# Fitting a minibinder to a Hint domain

A tyrosine flanked by prolines sits in a loop of our target, a Hint domain-containing protein from Roseobacteraceae. Around it lies a surface made largely of loops, mixing greasy side chains, charges and accessible backbone. The binding labels below describe computed interfaces, and neither structures nor outcomes were measured.

Target sequence: MIARGSKVIIDSARGARRVENLRVGEYVHAPLSGKLCQIKKVYQHVLKLNLGSDWKEHQRPVVVPMLALGKQFPSRSVVVSSSQQIMIAKSQAANRYPVCEWVKASNLPNFGISIEEFPYPEIEYFEIFMSESEMIDVEGIICTSRSSKKVRSVY

Starting 90-residue minibinder: MSEKEEEFEEVVEVFKRELEEFLEEPAENQIPRAYRKNKKGLRKFLEFEKKGALKVFKKRLKKKGLYSKEVEKRLEKALDKAIEEVLKRV

Co-folded model of the target and the binder:
Amino acid sequence: MIARGSKVIIDSARGARRVENLRVGEYVHAPLSGKLCQIKKVYQHVLKLNLGSDWKEHQRPVVVPMLALGKQFPSRSVVVSSSQQIMIAKSQAANRYPVCEWVKASNLPNFGISIEEFPYPEIEYFEIFMSESEMIDVEGIICTSRSSKKVRSVY
Amino acid sequence: MSEKEEEFEEVVEVFKRELEEFLEEPAENQIPRAYRKNKKGLRKFLEFEKKGALKVFKKRLKKKGLYSKEVEKRLEKALDKAIEEVLKRV
């Protein structure tokens, strides 16, 4: 899940829109493939911690600080849920073979990437659904999205 | 320019750019609406952003063997100045 205010790349010229302003029928630019993918659904989650409560594990906000993933990126901090999958370069230090790996945001420190805990007891998240689980570009961070395809209904 | 100074200038540049973008779009999205109402809530957010930037800088320079507490304090002062300049404009 992607926090409110995160900028999503919407075209090949790296035009961006905040995730809360994306609408069904609009397009996002999938990194690597270069496809324009049509949004089929956008789901909003407004989460608030009760006094003395803690986040559910999958909903815990993770902050990826500015510059945490490399030179010039992200250009500002990006907040995602702990379970949000983010693409990283597997051999970032070696650069022998550019191998990419999907990593949960909460596991980024295992790959030498700094994260912070979100300091507020409330957050607005967004989930983007397309026909297939396409990649999205969030502030330069390559993230997974969701598929709008339903499991076949059995009456 | 030394490698250390390149890293320093990058952090200052990116941080200042973030702060300018924040001023242009104050309907801020990473700060819950309840905390955007006054300078105190905004200061808390900017201090948190500074903490993240300093953490990344420290890690980068340590990896290169270029880290010192003196250069970190110098960066912190530069980021604090940028924060105060933004808070005057709000």
């Amino acid at each position: 899940m992607i926090a409110r205010g995160s900028k999503v790349i919407i075209d090949s010229a790296r035009g961006a829109r905040r995730v809360e302003n994306l609408r069904v029928g609009e397009y996002v630019h999938a990194p690597l493939s270069g496809k324009l993918c049509q949004i089929k659904k956008v789901y909003q989650h407004v989460l608030k911690l009760n006094l003395g409560s803690d986040w559910k594990e999958h909903q815990r906000p993770v902050v990826v600080p500015m510059l945490a993933l490399g030179k010039q990126f992200p250009s500002r901090s990006v907040v995602v849920s702990s379970s949000q999958q983010i693409m990283i370069a597997k051999s970032q230090a070696a650069n022998r073979y550019p191998v990419c790996e999907w990593v949960k945001a909460s596991n980024l420190p295992n790959f030498g990437i700094s994260i912070e805990e979100f300091p507020y007891p409330e957050i607005e998240y967004f989930e983007i659904f397309m026909s297939e689980s396409e990649m999205i570009d969030v502030e330069g961070i390559i993230c997974t999205s969701r598929s709008s395809k339903k499991v076949r209904s059995v009456y | 320019m030394s490698e250390k100074e390149e890293e320093f200038e990058e952090v200052v540049e990116v941080f200042k750019r973030e702060l300018e973008e924040f001023l242009e779009e104050p309907a801020e999205n990473q700060i819950p609406r309840a905390y955007r109402k006054n300078k105190k809530g905004l200061r808390k957010f900017l201090e948190f952003e500074k903490k993240g930037a300093l953490k990344v800088f420290k890690k980068r320079l340590k990896k290169k063997g270029l880290y010192s507490k003196e250069v970190e304090k110098r960066l912190e002062k530069a980021l604090d100045k940028a924060i105060e300049e933004v808070l005057k404009r709000v």

In the starting model, the binder's first helix lay against the target's M66 and L67. A long loop reached the target's S77, V79 and Y120, and the second helix crossed its V63, E116 and P119. A script chose the changes, always applying them to the best design so far, called the working design here.

## Trial 1: Q30S, R33K, F48H

On a quick pass, Q30S, R33K and F48H seemed to hurt predicted binding. In the binder's loop, Q30 had hydrogen-bonded to the target's S77 and rested on its V79. The shorter serine met the target's R4 backbone and F118 instead, while K33 found no steady partner. On the second helix, H48 kept phenylalanine's neighbors, though a polar ring may suit the target's V63 and P119 less well. The changes were dropped.

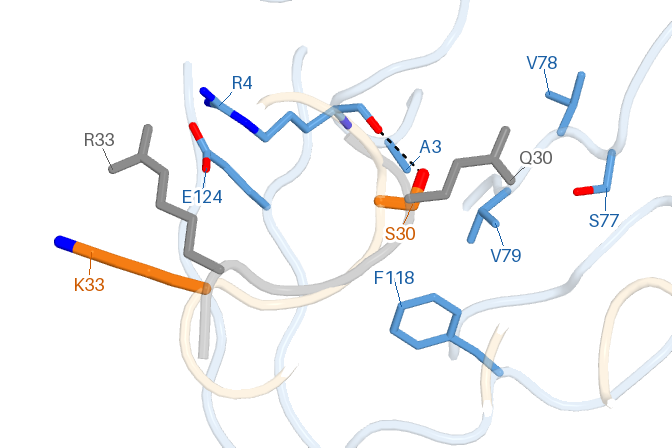
Q30S and R33K near the target's R4, S77, V79 and F118, with old side chains gray, new ones orange and target residues blue. These views use one predicted model apiece and draw its polar contacts as dashes; the text counts only contacts that most of the models share.

## Trial 2: E10L, E21G, N29G

With E10L, E21G and N29G introduced, predicted affinity fell. Leucine at first-helix position 10 still touched the target's L67, but lost glutamate's contact with K71 and hydrogen bond to the Q72 backbone. G21 gave up a salt bridge to the target's K7, and G29 only grazed its G5. Glycine also tends to loosen helices, which may have added to the cost. The starting design stayed.

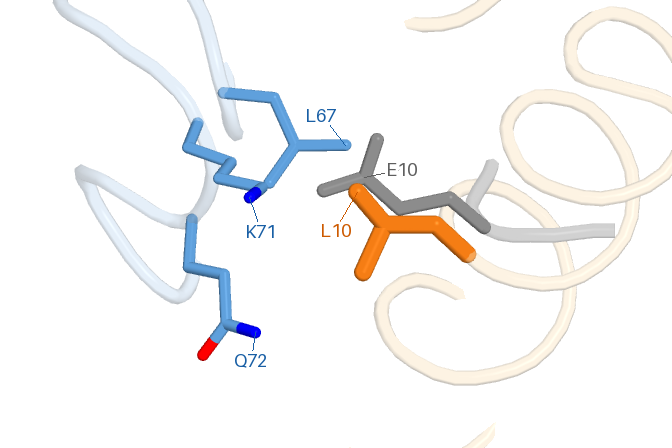
E10L beside the target's L67, K71 and Q72.

## Trial 3: E10Q, E25R, Q30L

For the E10Q, E25R and Q30L variant, modelled affinity dropped far below the working design's. The binder's E25 had formed a salt bridge with the target's R18, and arginine replaced that attraction with a like charge. L30 lay against the target's V79 and F118, but its side chain could not hydrogen-bond to S77. Q10 still reached the target's L67 and K71, so the loop changes seem the likelier culprits. None was kept.

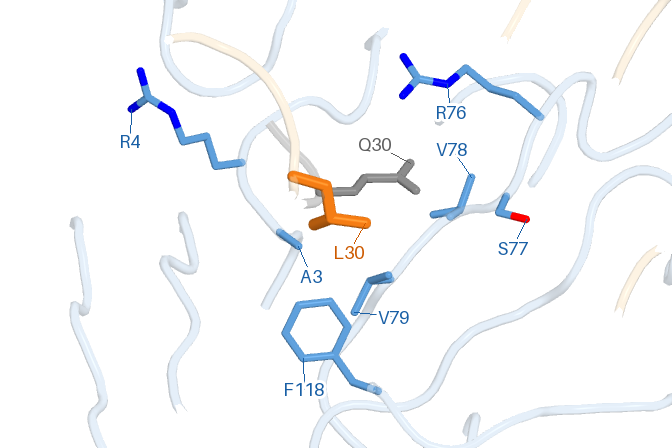
Q30L among the target's S77, V79 and F118.

## Trial 4: E10D, E13P, N29F

E10D, E13P and N29F looked harmful to predicted binding. The shorter D10 held on to the target's K71 but lost L67 and Q72. F29 leaned on the target's R76, whereas asparagine had touched G5. The binder's E13 had hardly met the target, but proline there probably strained the first helix. This set was discarded too.

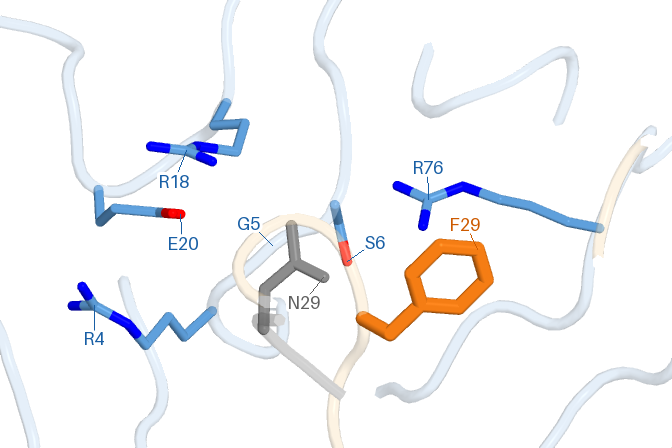
N29F near the target's G5 and R76.

## Trial 5: E21N, Y35N, V56A

Once E21N, Y35N and V56A went in, computed affinity fell sharply. No reliable pose emerged, so only the old contacts offer clues. The binder's Y35 had covered the target's Y120, P121 and E122, its V56 had nestled against P65, L67 and A68, and its E21 had paired with K7. Smaller side chains plausibly weakened separate footholds at once. The working design was unchanged.

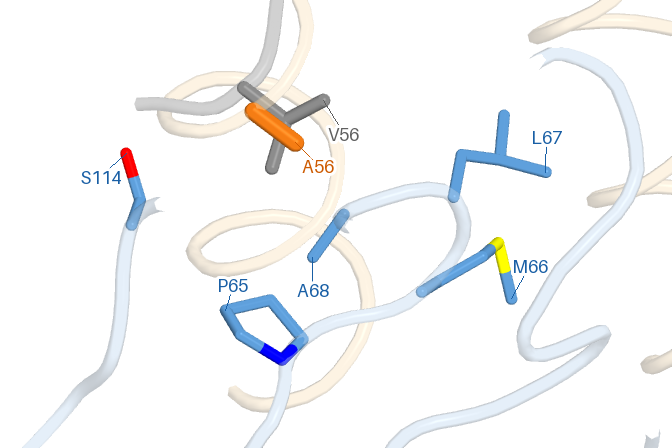
V56A beside the target's P65, L67 and A68.

## Trial 6: R36Y, E49R, A53D

The R36Y, E49R and A53D variant had far lower predicted affinity than the working design. Its placement on the target was uncertain. The binder's A53 had sat against the target's M66, an awkward spot for a charged aspartate, and E49 had hydrogen-bonded to the target's S77. Any relief from removing R36's positive charge near the target's R4 was apparently outweighed. The set was rejected.

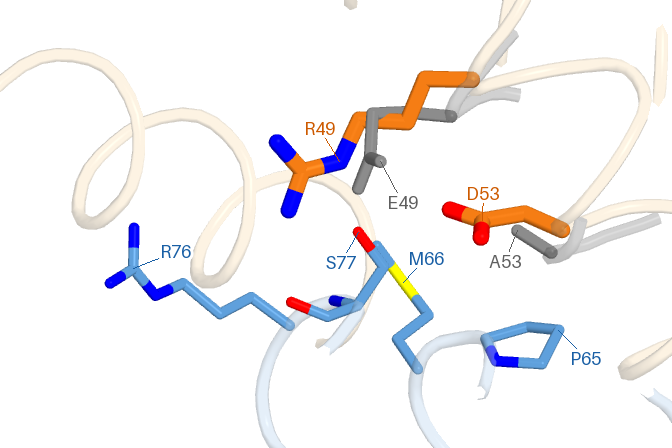
E49R and A53D near the target's M66 and S77, with the variant laid onto the earlier pose.

## Trial 7: V11F, E28A, K44M

At first look, V11F, E28A and K44M helped predicted binding. Valine at binder position 11 had touched the target's L67, and the larger phenylalanine reached M66 as well, a natural match for that greasy pair. Where E28 had lacked a steady partner, A28 tucked against the target's R18 and hydrogen-bonded through its backbone to R76. M44 only brushed the target's Y120, which lysine had leaned on. The gain cannot be assigned to one change, and all three entered the working design.

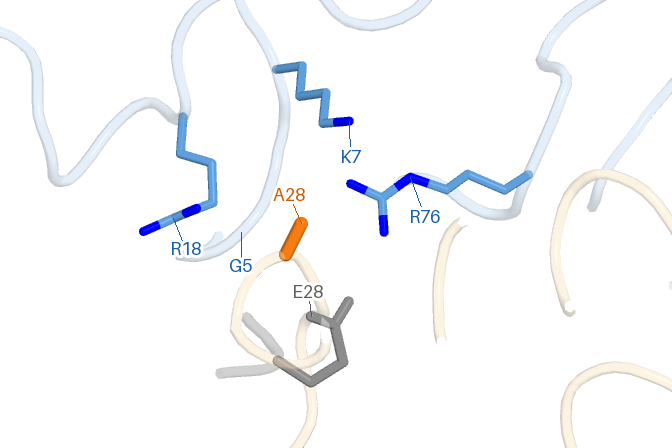
E28A near the target's R18 and R76, with the old binder laid onto the new pose.

## Trial 8: F22H, M44S, F48E

With F22H, M44S and F48E in place, expected affinity plunged. No pose could be trusted. The binder's F48 had rested on the target's V63, E116, E117 and P119, so glutamate would bring a negative charge to a partly greasy, partly acidic patch. M44 had contributed little contact and F22 none that lasted, though F22 may have supported the binder's fold. Nothing was carried forward.

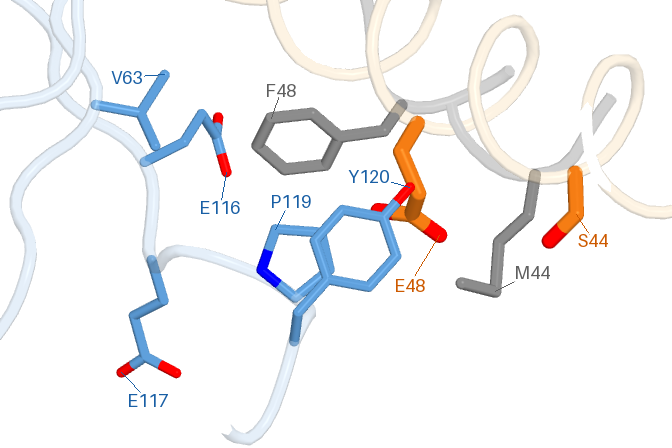
F48E and M44S near the target's V63, E116, P119 and Y120, with the variant laid onto the earlier pose.

## Trial 9: E10A, F11Y, R33Q

For E10A, F11Y and R33Q, predicted affinity sank well below the working design's. All three positions lost steady contact. E10 had engaged the target's L67, K71 and Q72, and F11 its M66 and L67, where tyrosine's hydroxyl may be unwelcome. R33, despite lying near the target's positive R4, had formed a salt bridge with E124 that glutamine could not replace. The changes were dropped.

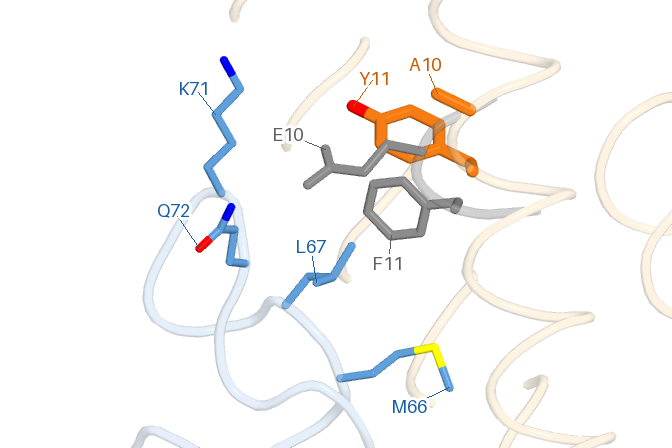
E10A and F11Y beside the target's M66, L67, K71 and Q72.

## Trial 10: A27S, Q30H, Y35W

A27S, Q30H and Y35W appeared to help computed binding. Alanine at 27 had only skimmed the surface, while serine hydrogen-bonded to the target's R18 and, through its backbone, to R4. H30 lost glutamine's hydrogen bond to the target's S6 but lay against V79 and F118. W35 stayed on the target's Y120 and P121, whose rings plausibly suit a broad aromatic face. All three joined the working design.

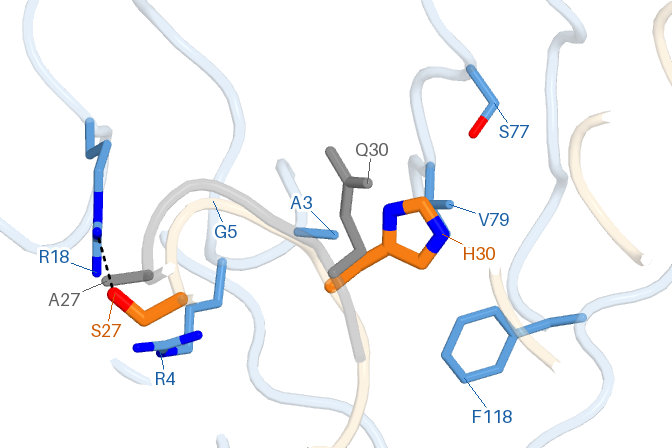
Q30H and A27S near the target's R4, R18, V79 and F118.

## Trial 11: E10I, H30N, F45Y

After E10I, H30N and F45Y, modelled affinity fell. I10 scarcely reached the target's L67 and lost K71 and Q72. The smaller N30 kept the target's F118 but let go of V79. On the second helix, F45 had just grazed the target's Y120, and Y45 made a backbone hydrogen bond to it, apparently too little compensation. The working design stood.

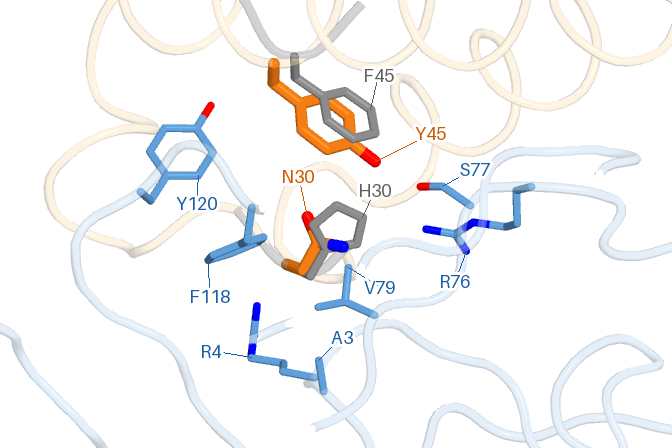
H30N and F45Y near the target's V79, F118 and Y120.

## Trial 12: E21K, K55W, V56R

The E21K, K55W and V56R variant fell far short of the working design in predicted affinity. It had no dependable pose. The binder's K55 had formed a salt bridge with the target's E116 and a hydrogen bond to the I115 backbone. Tryptophan removed that charge, while R56 would crowd valine's nonpolar seat on the target's P65, L67 and A68. K21 would face the target's positive K7 and R76, which glutamate had only brushed. None was retained.

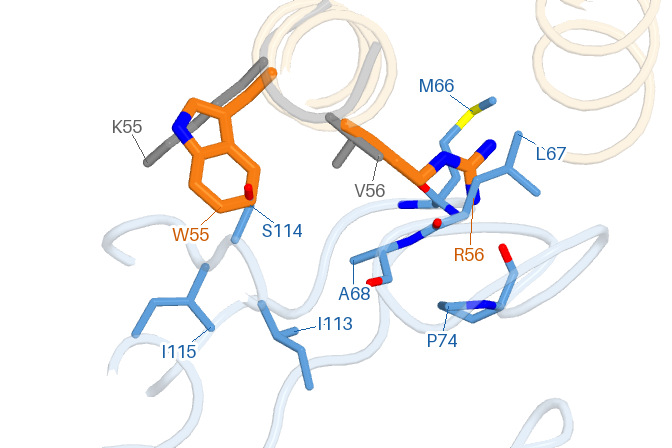
K55W and V56R near the target's L67, A68, S114 and I115, with the variant laid onto the earlier pose.

## Trial 13: S27A, H30Q, F48I

A quick look at S27A, H30Q and F48I suggested better predicted binding. The first two restored starting residues. A27 gave up serine's hydrogen bonds, but Q30 now bonded to the target's S6 and the backbone of S77 and V79, while resting on V78 and V79. I48 kept phenylalanine's contacts with the target's V63, E116 and P119, so a ring seemed unnecessary there. Elsewhere, the binder's E10 lost the target's K71 and Q72. All three changes were kept.

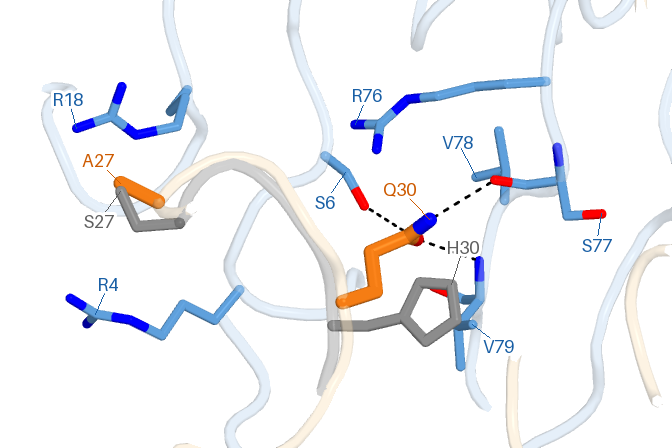
H30Q and S27A near the target's S6, R18, S77 and V79.

## Trial 14: A27D, A28I, R33M

With A27D, A28I and R33M introduced, predicted affinity declined. Like alanine, D27 made only glancing contact with the target's R18. I28 lost alanine's hold on the target's R18 and R76, perhaps because a branched side chain did not fit there. M33 could not keep arginine's salt bridge to the target's E124. The set was discarded.

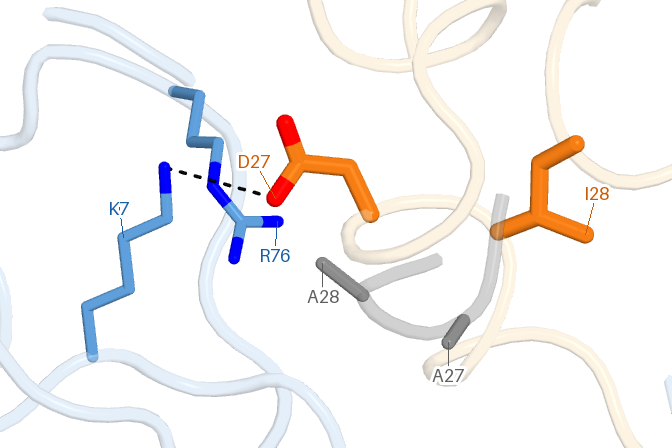
A28I and A27D near the target's K7 and R76, with the old binder laid onto the new pose.

## Trial 15: I31F, R33Q, K59Y

For I31F, R33Q and K59Y, computed affinity ended far below the working design's. F31 added the target's F118 to isoleucine's contact with Y120, but the binder's F45 lost F118 and V79, hinting at competition for space. Q33 again lacked the salt bridge to the target's E124. Y59 rested on the target's G112 without lysine's hydrogen bonds to that backbone and S114. The changes were rejected.

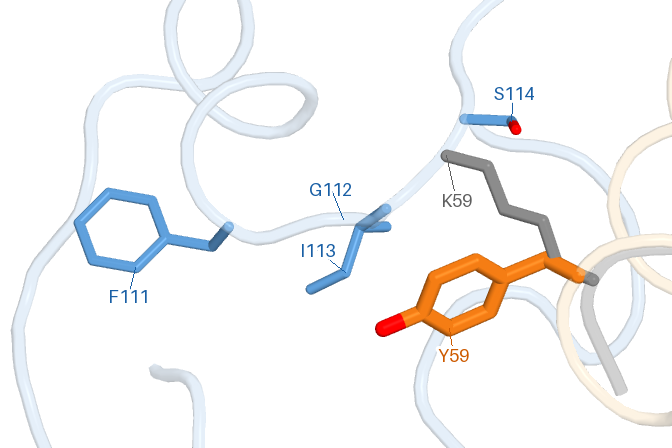
K59Y beside the target's G112 and S114.

## What this target wants

The best design came from trial 13. It differed from the start by V11F, E28A, Y35W, K44M and F48I, and had a confidently modelled interface with far better predicted binding.

Final sequence: MSEKEEEFEEFVEVFKRELEEFLEEPAANQIPRAWRKNKKGLRMFLEIEKKGALKVFKKRLKKKGLYSKEVEKRLEKALDKAIEEVLKRV

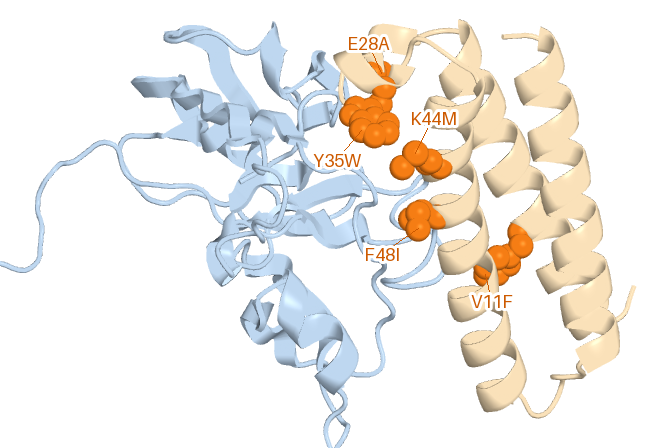
The final complex, with the target pale blue, the binder pale orange and side chains that differ from the start as orange spheres.

Because changes always came in groups, preferences at single positions remain inferences. The predictions favored nonpolar cover for the target's P65 to A68 stretch, supplied by the binder's F11, V14, F15, A53 and V56. They also favored a large aromatic at binder position 35 on the target's Y120 and P121, and a hydrophobic residue at 48 on its V63 and P119.

In the binder's loop, the models preferred a small residue at 28 and glutamine at 30, long and polar enough to reach the target's backbone, though histidine also appeared in an improved design. They favored complementary charges too: the binder's E25 with the target's K7 and R18, R33 with E124, and K51 and K55 with E116. The binder's K59 and R60 added hydrogen bonds to the target's backbone.

The predictions argued against charges at binder positions 48, 53 and 56, a positive residue facing the target's K7 or R18, and proline or glycine within the first helix. Every variant replacing the binder's E10 or R33 also fared worse, so the models favored leaving both in place.